The binder, an antibody Fv, covers a mixed surface on the iron transport protein FeoA from Bacillota: hydrophobic side chains on strands and a helix, a loop beside them, and a charged rim. All structures and outcomes here are model predictions, not experimental results.

Target sequence: MTLSTLKKGESALILDFKDLSDSFSRRLYDVGISIGSEVTMLNILNFGQLFYISIDDVDFCIRKQDAKRITVEKI

Starting design: VH: EVQLVESGGGLVQPGGSLRLSCATSGFTKKFYVDSWVRQAPGKGLVWIGEVEYFLGYTNYTPSLKDQFTISRDNAKNTLYLQMNSLRAEDTAVYYCTREDYDVNSDDSTVEYYWGQGTLVTVSS VL: DIQMTQSPSSLSASVGDRVTITCRASQDIEKDLNWYQQKPGKAPKLLIYYASRLYSGVPSRFSGSGSGTDFTFTISSLQPEDIATYYCQQEYSYVYTFGQGTKLEIK

Predicted starting complex, target first:
């Protein structure tokens, strides 16, 4: 499944990043986010266009197109 | 009071470079994406690209990627557009925009802000 | 890139008329579509977001509908102040794109 299908309050492990831009990929690694990181869906905003998430206790907002490119396994 | 104010436009010769600034003020939200959009005289709107507030990642219209660089100085609350190898077809009004998110709001809304634009004229 | 095609390119209508503008996407964009109004010399103003949601402060005579590839923007009763160019814009992909615009004039 992708991060975009994770429901509010659910957690998952990041399995893969597919077709992310080089800029996005580099920034994720710069903040220490990688395969095996745990993600929690904190809120789903703007009718599913935005996702407020926590990864390893770092909270941030990503867009649907980014979340679609993050493969996860629900915990 | 929320404001986006573009500056740095003007006349530049073909082949030249120019850096536009967008001063942001009055914003209290932590989560946003800033963009540049241009409009040539009498023409439609063209999205140039964006920079995301937290990770700082960028996306660009592919045909413009090699010519334009978007960056942000968080300490100065200023968005930049670096323009290189300018040509006559780059003559346009350049707007900065912000999509502003309230992650704790029940409304689940995004607020959209536009500056008034700055004119860049590329002419010899 | 996702191409957005507006129809018509221009139109002329009378005050009180129902005005309809369409926008077609080159691929399925769900409901990730906005409608903007732009008057000469001014920045665009957002009217409709998420295909059908009225933005704050926008008069109720403006509406939008559609999903997937085909979208419609409607002014239920045209007013003189509605003279403008109207743009659709998708935010489904990383690269936002606008329609070419529809210039609205009053007869």

Numbering is sequential along each chain. Binder residues carry a VH or VL label, and unlabelled residues are the target's. Each mutant adds one swap to the reference, the best design so far.

## Mutant 1: VH Ser108

Problem: Evaluate the effect of VH p.Ser108Leu on affinity.

Solution: No discernible effect is predicted. The CDR-H3 serine packs against the target's Leu45, whereas leucine finds no lasting contact. Neighbouring VH Thr109 picks up Leu45 and Asn46, perhaps compensating.

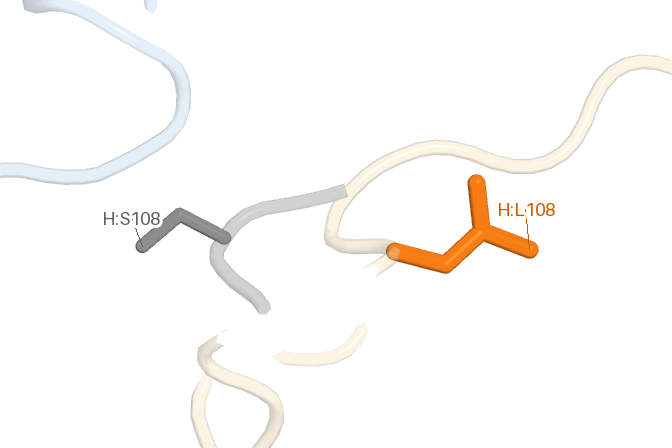
VH p.Ser108Leu, with the old side chain gray and the new one orange; target residues, blue in the close-ups, are too distant to appear here. These views use one predicted model apiece and draw its polar contacts as dashes; a bond that most other predictions lack is treated as absent in the text.

## Mutant 2: VH Val110

Problem: Briefly: VH p.Val110Pro and binding?

Solution: The swap is predicted to improve it, making this the reference. Both residues rest against Asn46, so the local contact leaves the gain unexplained. Farther off, VH Glu52 and VH Tyr57 gain hydrogen bonds to the Cys61 backbone.

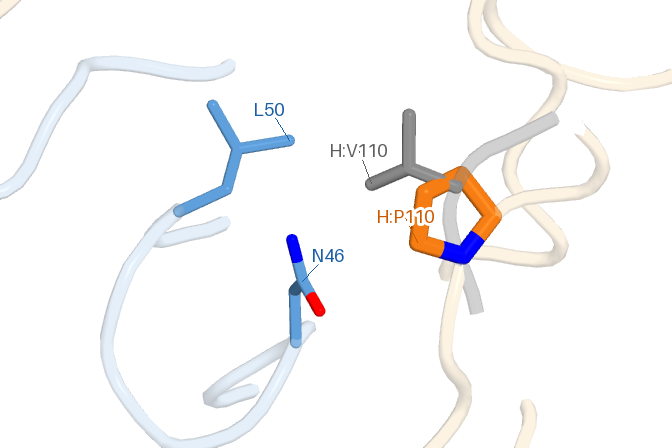
VH p.Val110Pro beside target Asn46 and Leu50.

## Mutant 3: VH Ser108

Problem: Following VH p.Ser108Ala, how does the binder compare with the reference?

Solution: It is predicted to bind worse. In this reference, the serine shares a backbone hydrogen bond with Asn46, which alanine only grazes. Serine may help shape the loop for that bond, which was not among its contacts when leucine was tried.

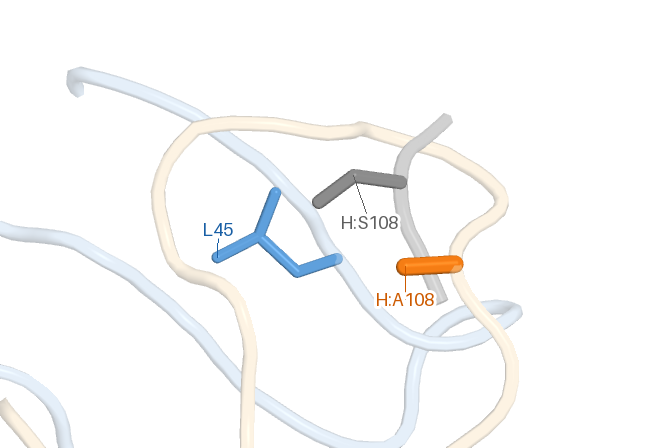
VH p.Ser108Ala beside target Leu45.

## Mutant 4: VH Phe31

Problem: Would you expect VH p.Phe31Asn to destabilise the complex?

Solution: No, predicted stability stays about the same. The CDR-H1 ring lies against Tyr52, while the smaller, polar asparagine holds no stable contact. That aromatic pairing seems dispensable.

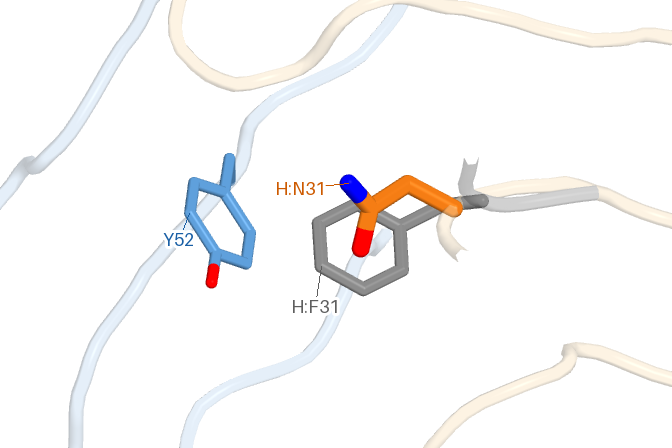
VH p.Phe31Asn beside target Tyr52.

## Mutant 5: VH Val103

Problem: In which direction does VH p.Val103Thr shift affinity?

Solution: Neither; predicted affinity is about level. Valine packs against Leu45 and Tyr52, and its backbone bonds to Asn43. The more polar threonine makes only glancing contacts, but the pose shifts and VH Phe31 gains Leu50, Cys61 and Arg63, possibly offsetting the loss.

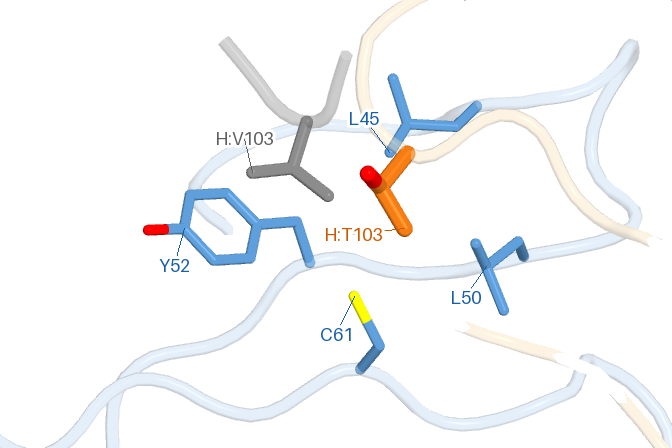
VH p.Val103Thr among target Leu45, Leu50, Tyr52 and Cys61.

## Mutant 6: VH Tyr101

Problem: Is VH p.Tyr101Gln a gain-of-affinity swap?

Solution: No, computed affinity is essentially unchanged. Glutamine keeps the tyrosine's packing against Leu45 and Leu50 and adds a hydrogen bond to Asn46. Covering these leucines apparently needs no ring.

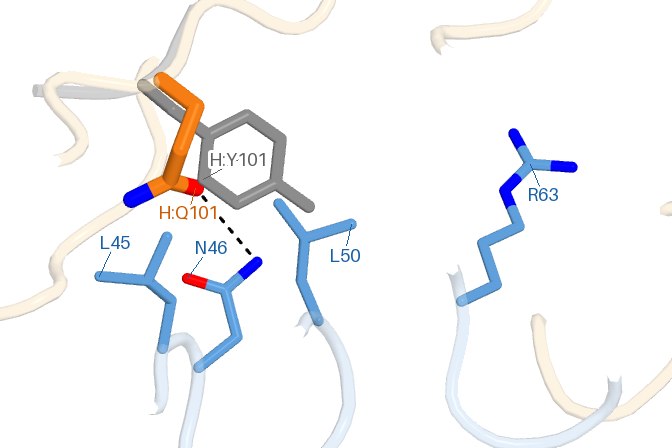
VH p.Tyr101Gln with target Leu45, Asn46, Leu50 and Arg63.

## Mutant 7: VH Glu99

Problem: Evaluate the effect of VH p.Glu99Val on affinity.

Solution: No clear change is predicted. The glutamate's salt bridge to Arg63 goes, and valine makes no lasting contact. VH Glu50, which pairs with Arg63 in the starting design, may make a second acid redundant.

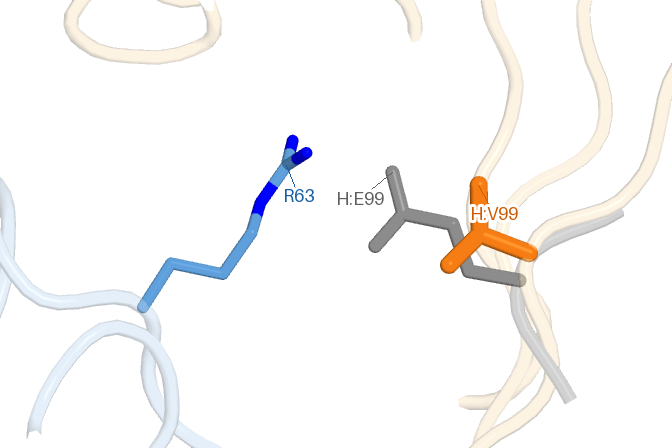
VH p.Glu99Val beside target Arg63.

## Mutant 8: VL Asp32

Problem: Briefly: VL p.Asp32Leu and binding?

Solution: The swap is predicted to impair it. Leucine preserves this CDR-L1 position's packing against Gln49 but cannot form the salt bridge to Lys64. Aspartate probably suits this polar spot better than a greasy side chain does.

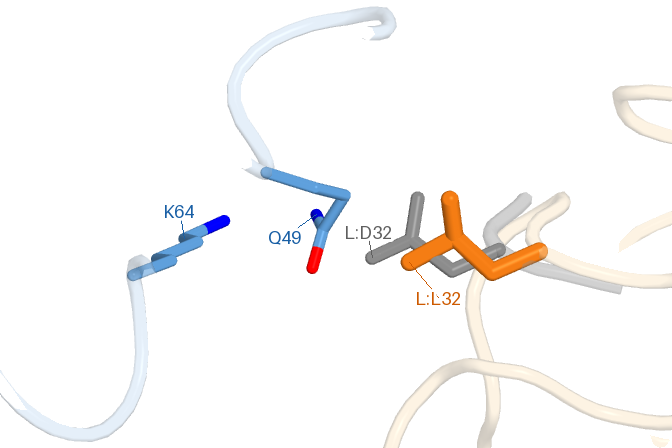
VL p.Asp32Leu beside target Gln49 and Lys64.

## Mutant 9: VH Asn59

Problem: Following VH p.Asn59Lys, how does the binder compare with the reference?

Solution: It is predicted to bind comparably. The CDR-H2 asparagine only brushes Ser21 and Asp66, while lysine forms a salt bridge with Asp66. The cost of stripping water from both charges may cancel the benefit.

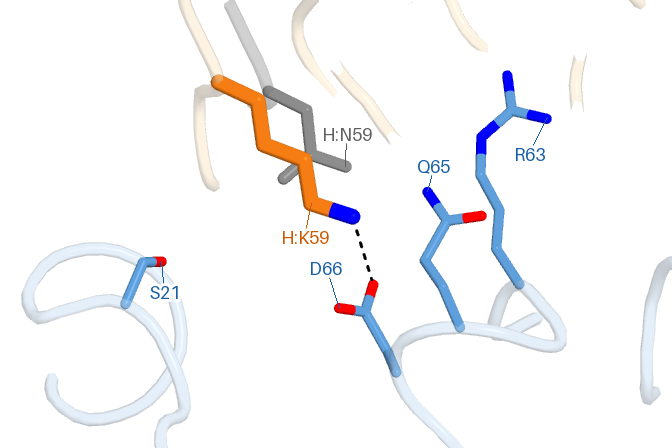
VH p.Asn59Lys with target Ser21, Arg63, Gln65 and Asp66.

## Mutant 10: VH Thr58

Problem: Would you expect VH p.Thr58Ser to destabilise the complex?

Solution: No, modelled stability holds. Threonine hydrogen-bonds to Ser23 through both backbone and side chain. Serine keeps the hydroxyl but no persistent contact, suggesting that these bonds contribute little.

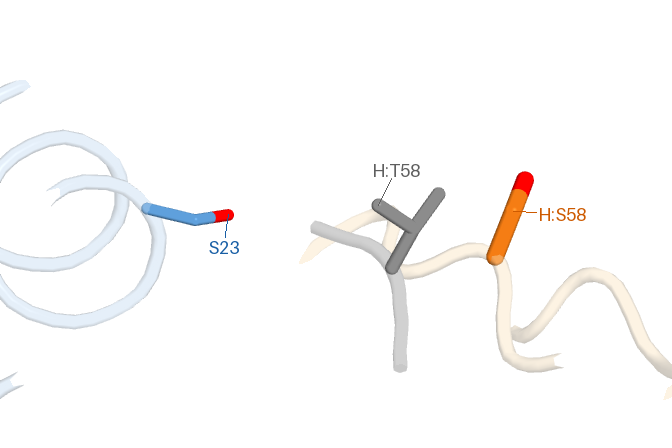
VH p.Thr58Ser beside target Ser23.

## Mutant 11: VH Asp106

Problem: In which direction does VH p.Asp106Glu shift affinity?

Solution: Neither, by prediction. The aspartate's salt bridge to Lys8 fades to a glancing contact with the longer glutamate. This pairing appears optional.

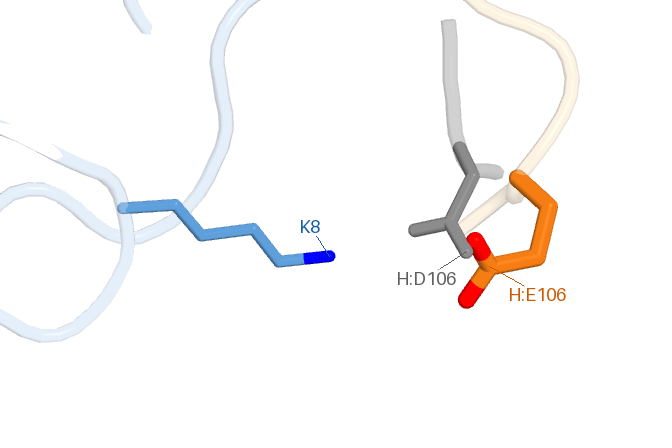
VH p.Asp106Glu beside target Lys8.

## Mutant 12: VH Pro110

Problem: Is VH p.Pro110Trp a gain-of-affinity swap?

Solution: No, predicted affinity stays level, and proline is kept. Tryptophan retains Asn46 and also reaches Leu50. Two very different side chains do about equally well, so proline's rigidity is apparently not required.

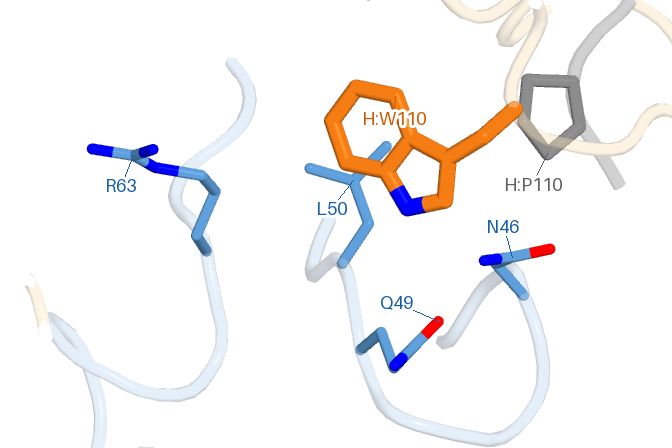
VH p.Pro110Trp with target Asn46, Gln49, Leu50 and Arg63.

## Mutant 13: VH Val33

Problem: Evaluate the effect of VH p.Val33Gln on affinity.

Solution: Predicted affinity increases, and this mutant becomes the reference. Both residues merely skim Arg63, so their own contacts offer no explanation. The effect may be indirect: VH Phe31 gains Phe60 and Cys61, while VH Phe54 leaves Asp59 and Phe60 for Leu50.

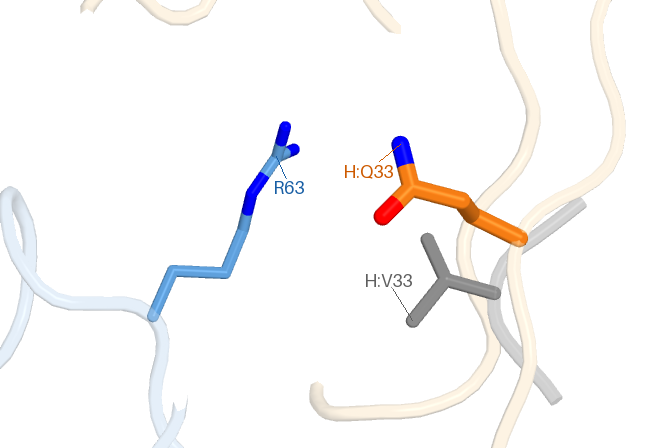
VH p.Val33Gln beside target Arg63.

## Mutant 14: VH Gln33

Problem: Briefly: VH p.Gln33Ile and binding?

Solution: The swap is predicted to improve it and is carried forward. Where glutamine hardly meets Arg63, isoleucine packs against both Arg63 and Leu50. Longer than valine and less polar than glutamine, it plausibly fits the leucine and the arginine's hydrocarbon stem better than either.

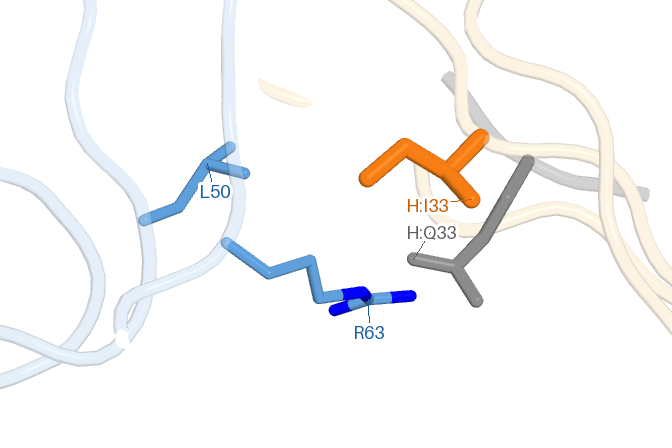
VH p.Gln33Ile beside target Leu50 and Arg63.

## Mutant 15: VH Asp107

Problem: Following VH p.Asp107Phe, how does the binder compare with the reference?

Solution: It is predicted to bind far worse. Aspartate only grazes Ile44 and phenylalanine finds no stable partner, so direct contacts cannot explain the drop. The bulky ring may disturb CDR-H3, with wider effects: VH Phe31 and VH Ile33 both lose Leu50.

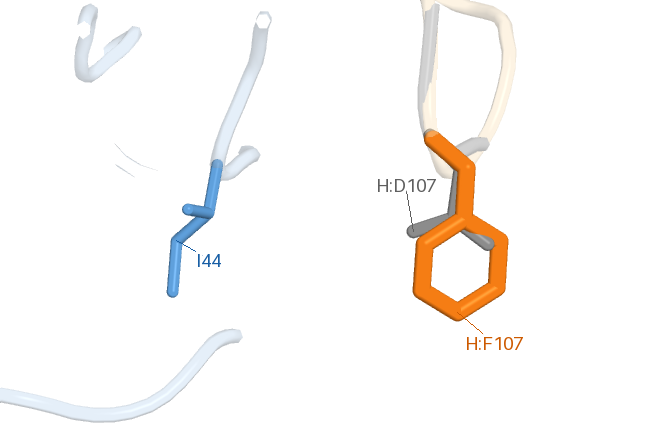
VH p.Asp107Phe beside target Ile44.

## Mutant 16: VH Leu55

Problem: Would you expect VH p.Leu55Tyr to destabilise the complex?

Solution: Yes, the complex is predicted to weaken. The CDR-H2 leucine nestles among Phe24, Arg27, Val31 and Phe60, with its backbone bonded to Arg27. Tyrosine keeps only Val31 and the pose shifts, suggesting that it is too large for this mostly hydrophobic pocket.

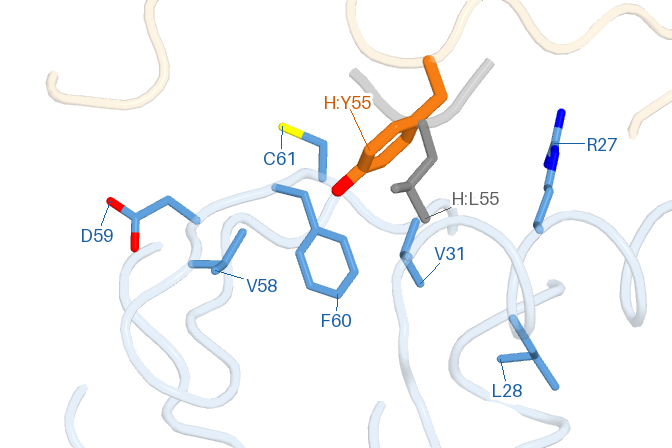
VH p.Leu55Tyr with target residues including Arg27, Leu28, Val31 and Phe60.

## Mutant 17: VL Asp32

Problem: In which direction does VL p.Asp32Glu shift affinity?

Solution: Downward, by prediction. Glutamate keeps both the Gln49 packing and the Lys64 salt bridge, but VL Tyr92 loses its packing against Lys64. With leucine also worse, this site seems to need aspartate's short reach as well as its charge.

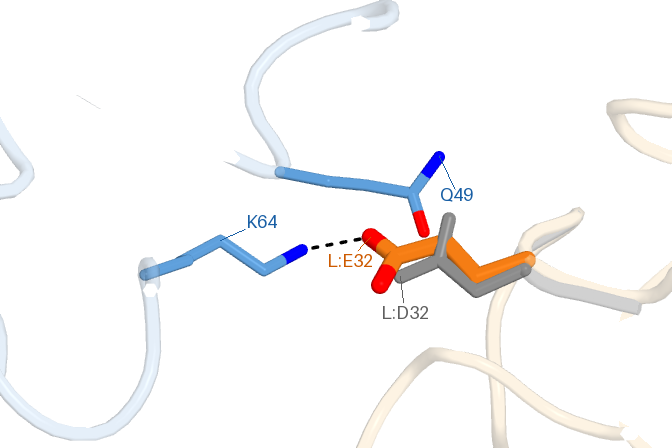
VL p.Asp32Glu beside target Gln49 and Lys64.

## What this target wants

The best design is mutant 14, carrying VH p.Val33Ile+p.Val110Pro. It is predicted to bind far better than the start, with a confidently modelled interface.

Final design: VH: EVQLVESGGGLVQPGGSLRLSCATSGFTKKFYIDSWVRQAPGKGLVWIGEVEYFLGYTNYTPSLKDQFTISRDNAKNTLYLQMNSLRAEDTAVYYCTREDYDVNSDDSTPEYYWGQGTLVTVSS VL: DIQMTQSPSSLSASVGDRVTITCRASQDIEKDLNWYQQKPGKAPKLLIYYASRLYSGVPSRFSGSGSGTDFTFTISSLQPEDIATYYCQQEYSYVYTFGQGTKLEIK

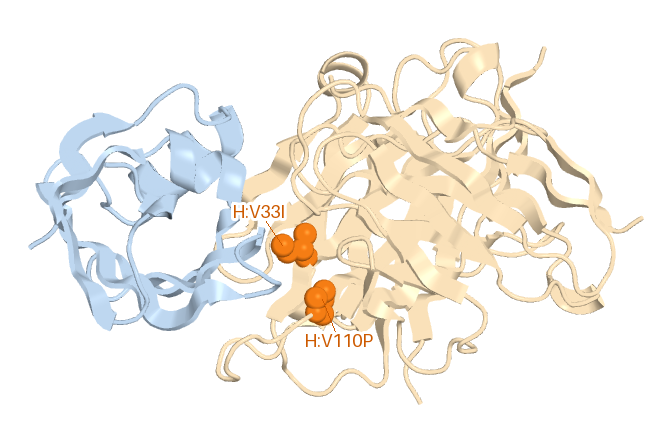
The final complex, with the target pale blue, the binder pale orange and the side chains that differ from the start as orange spheres.

The predictions favor well-fitted aliphatic side chains at two sites: isoleucine at VH 33 against Leu50 and Arg63, and leucine at VH 55 in the pocket around Phe24, Val31 and Phe60. At the charged rim, they favor aspartate at VL 32 facing Lys64. In CDR-H3, they favor proline or tryptophan at VH 110 and serine at VH 108, both beside Asn46, along with aspartate at VH 107.

Avoid the aromatic swaps at VH 55 and VH 107, alanine at VH 108, and leucine or glutamate at VL 32. Single swaps at VH 31, 58, 59, 99, 101, 103 and 106 leave predicted binding about level, even when salt bridges come or go. On this surface, fit appears to matter more than added polar bonds, and a residue with almost no target contact can still be costly to change.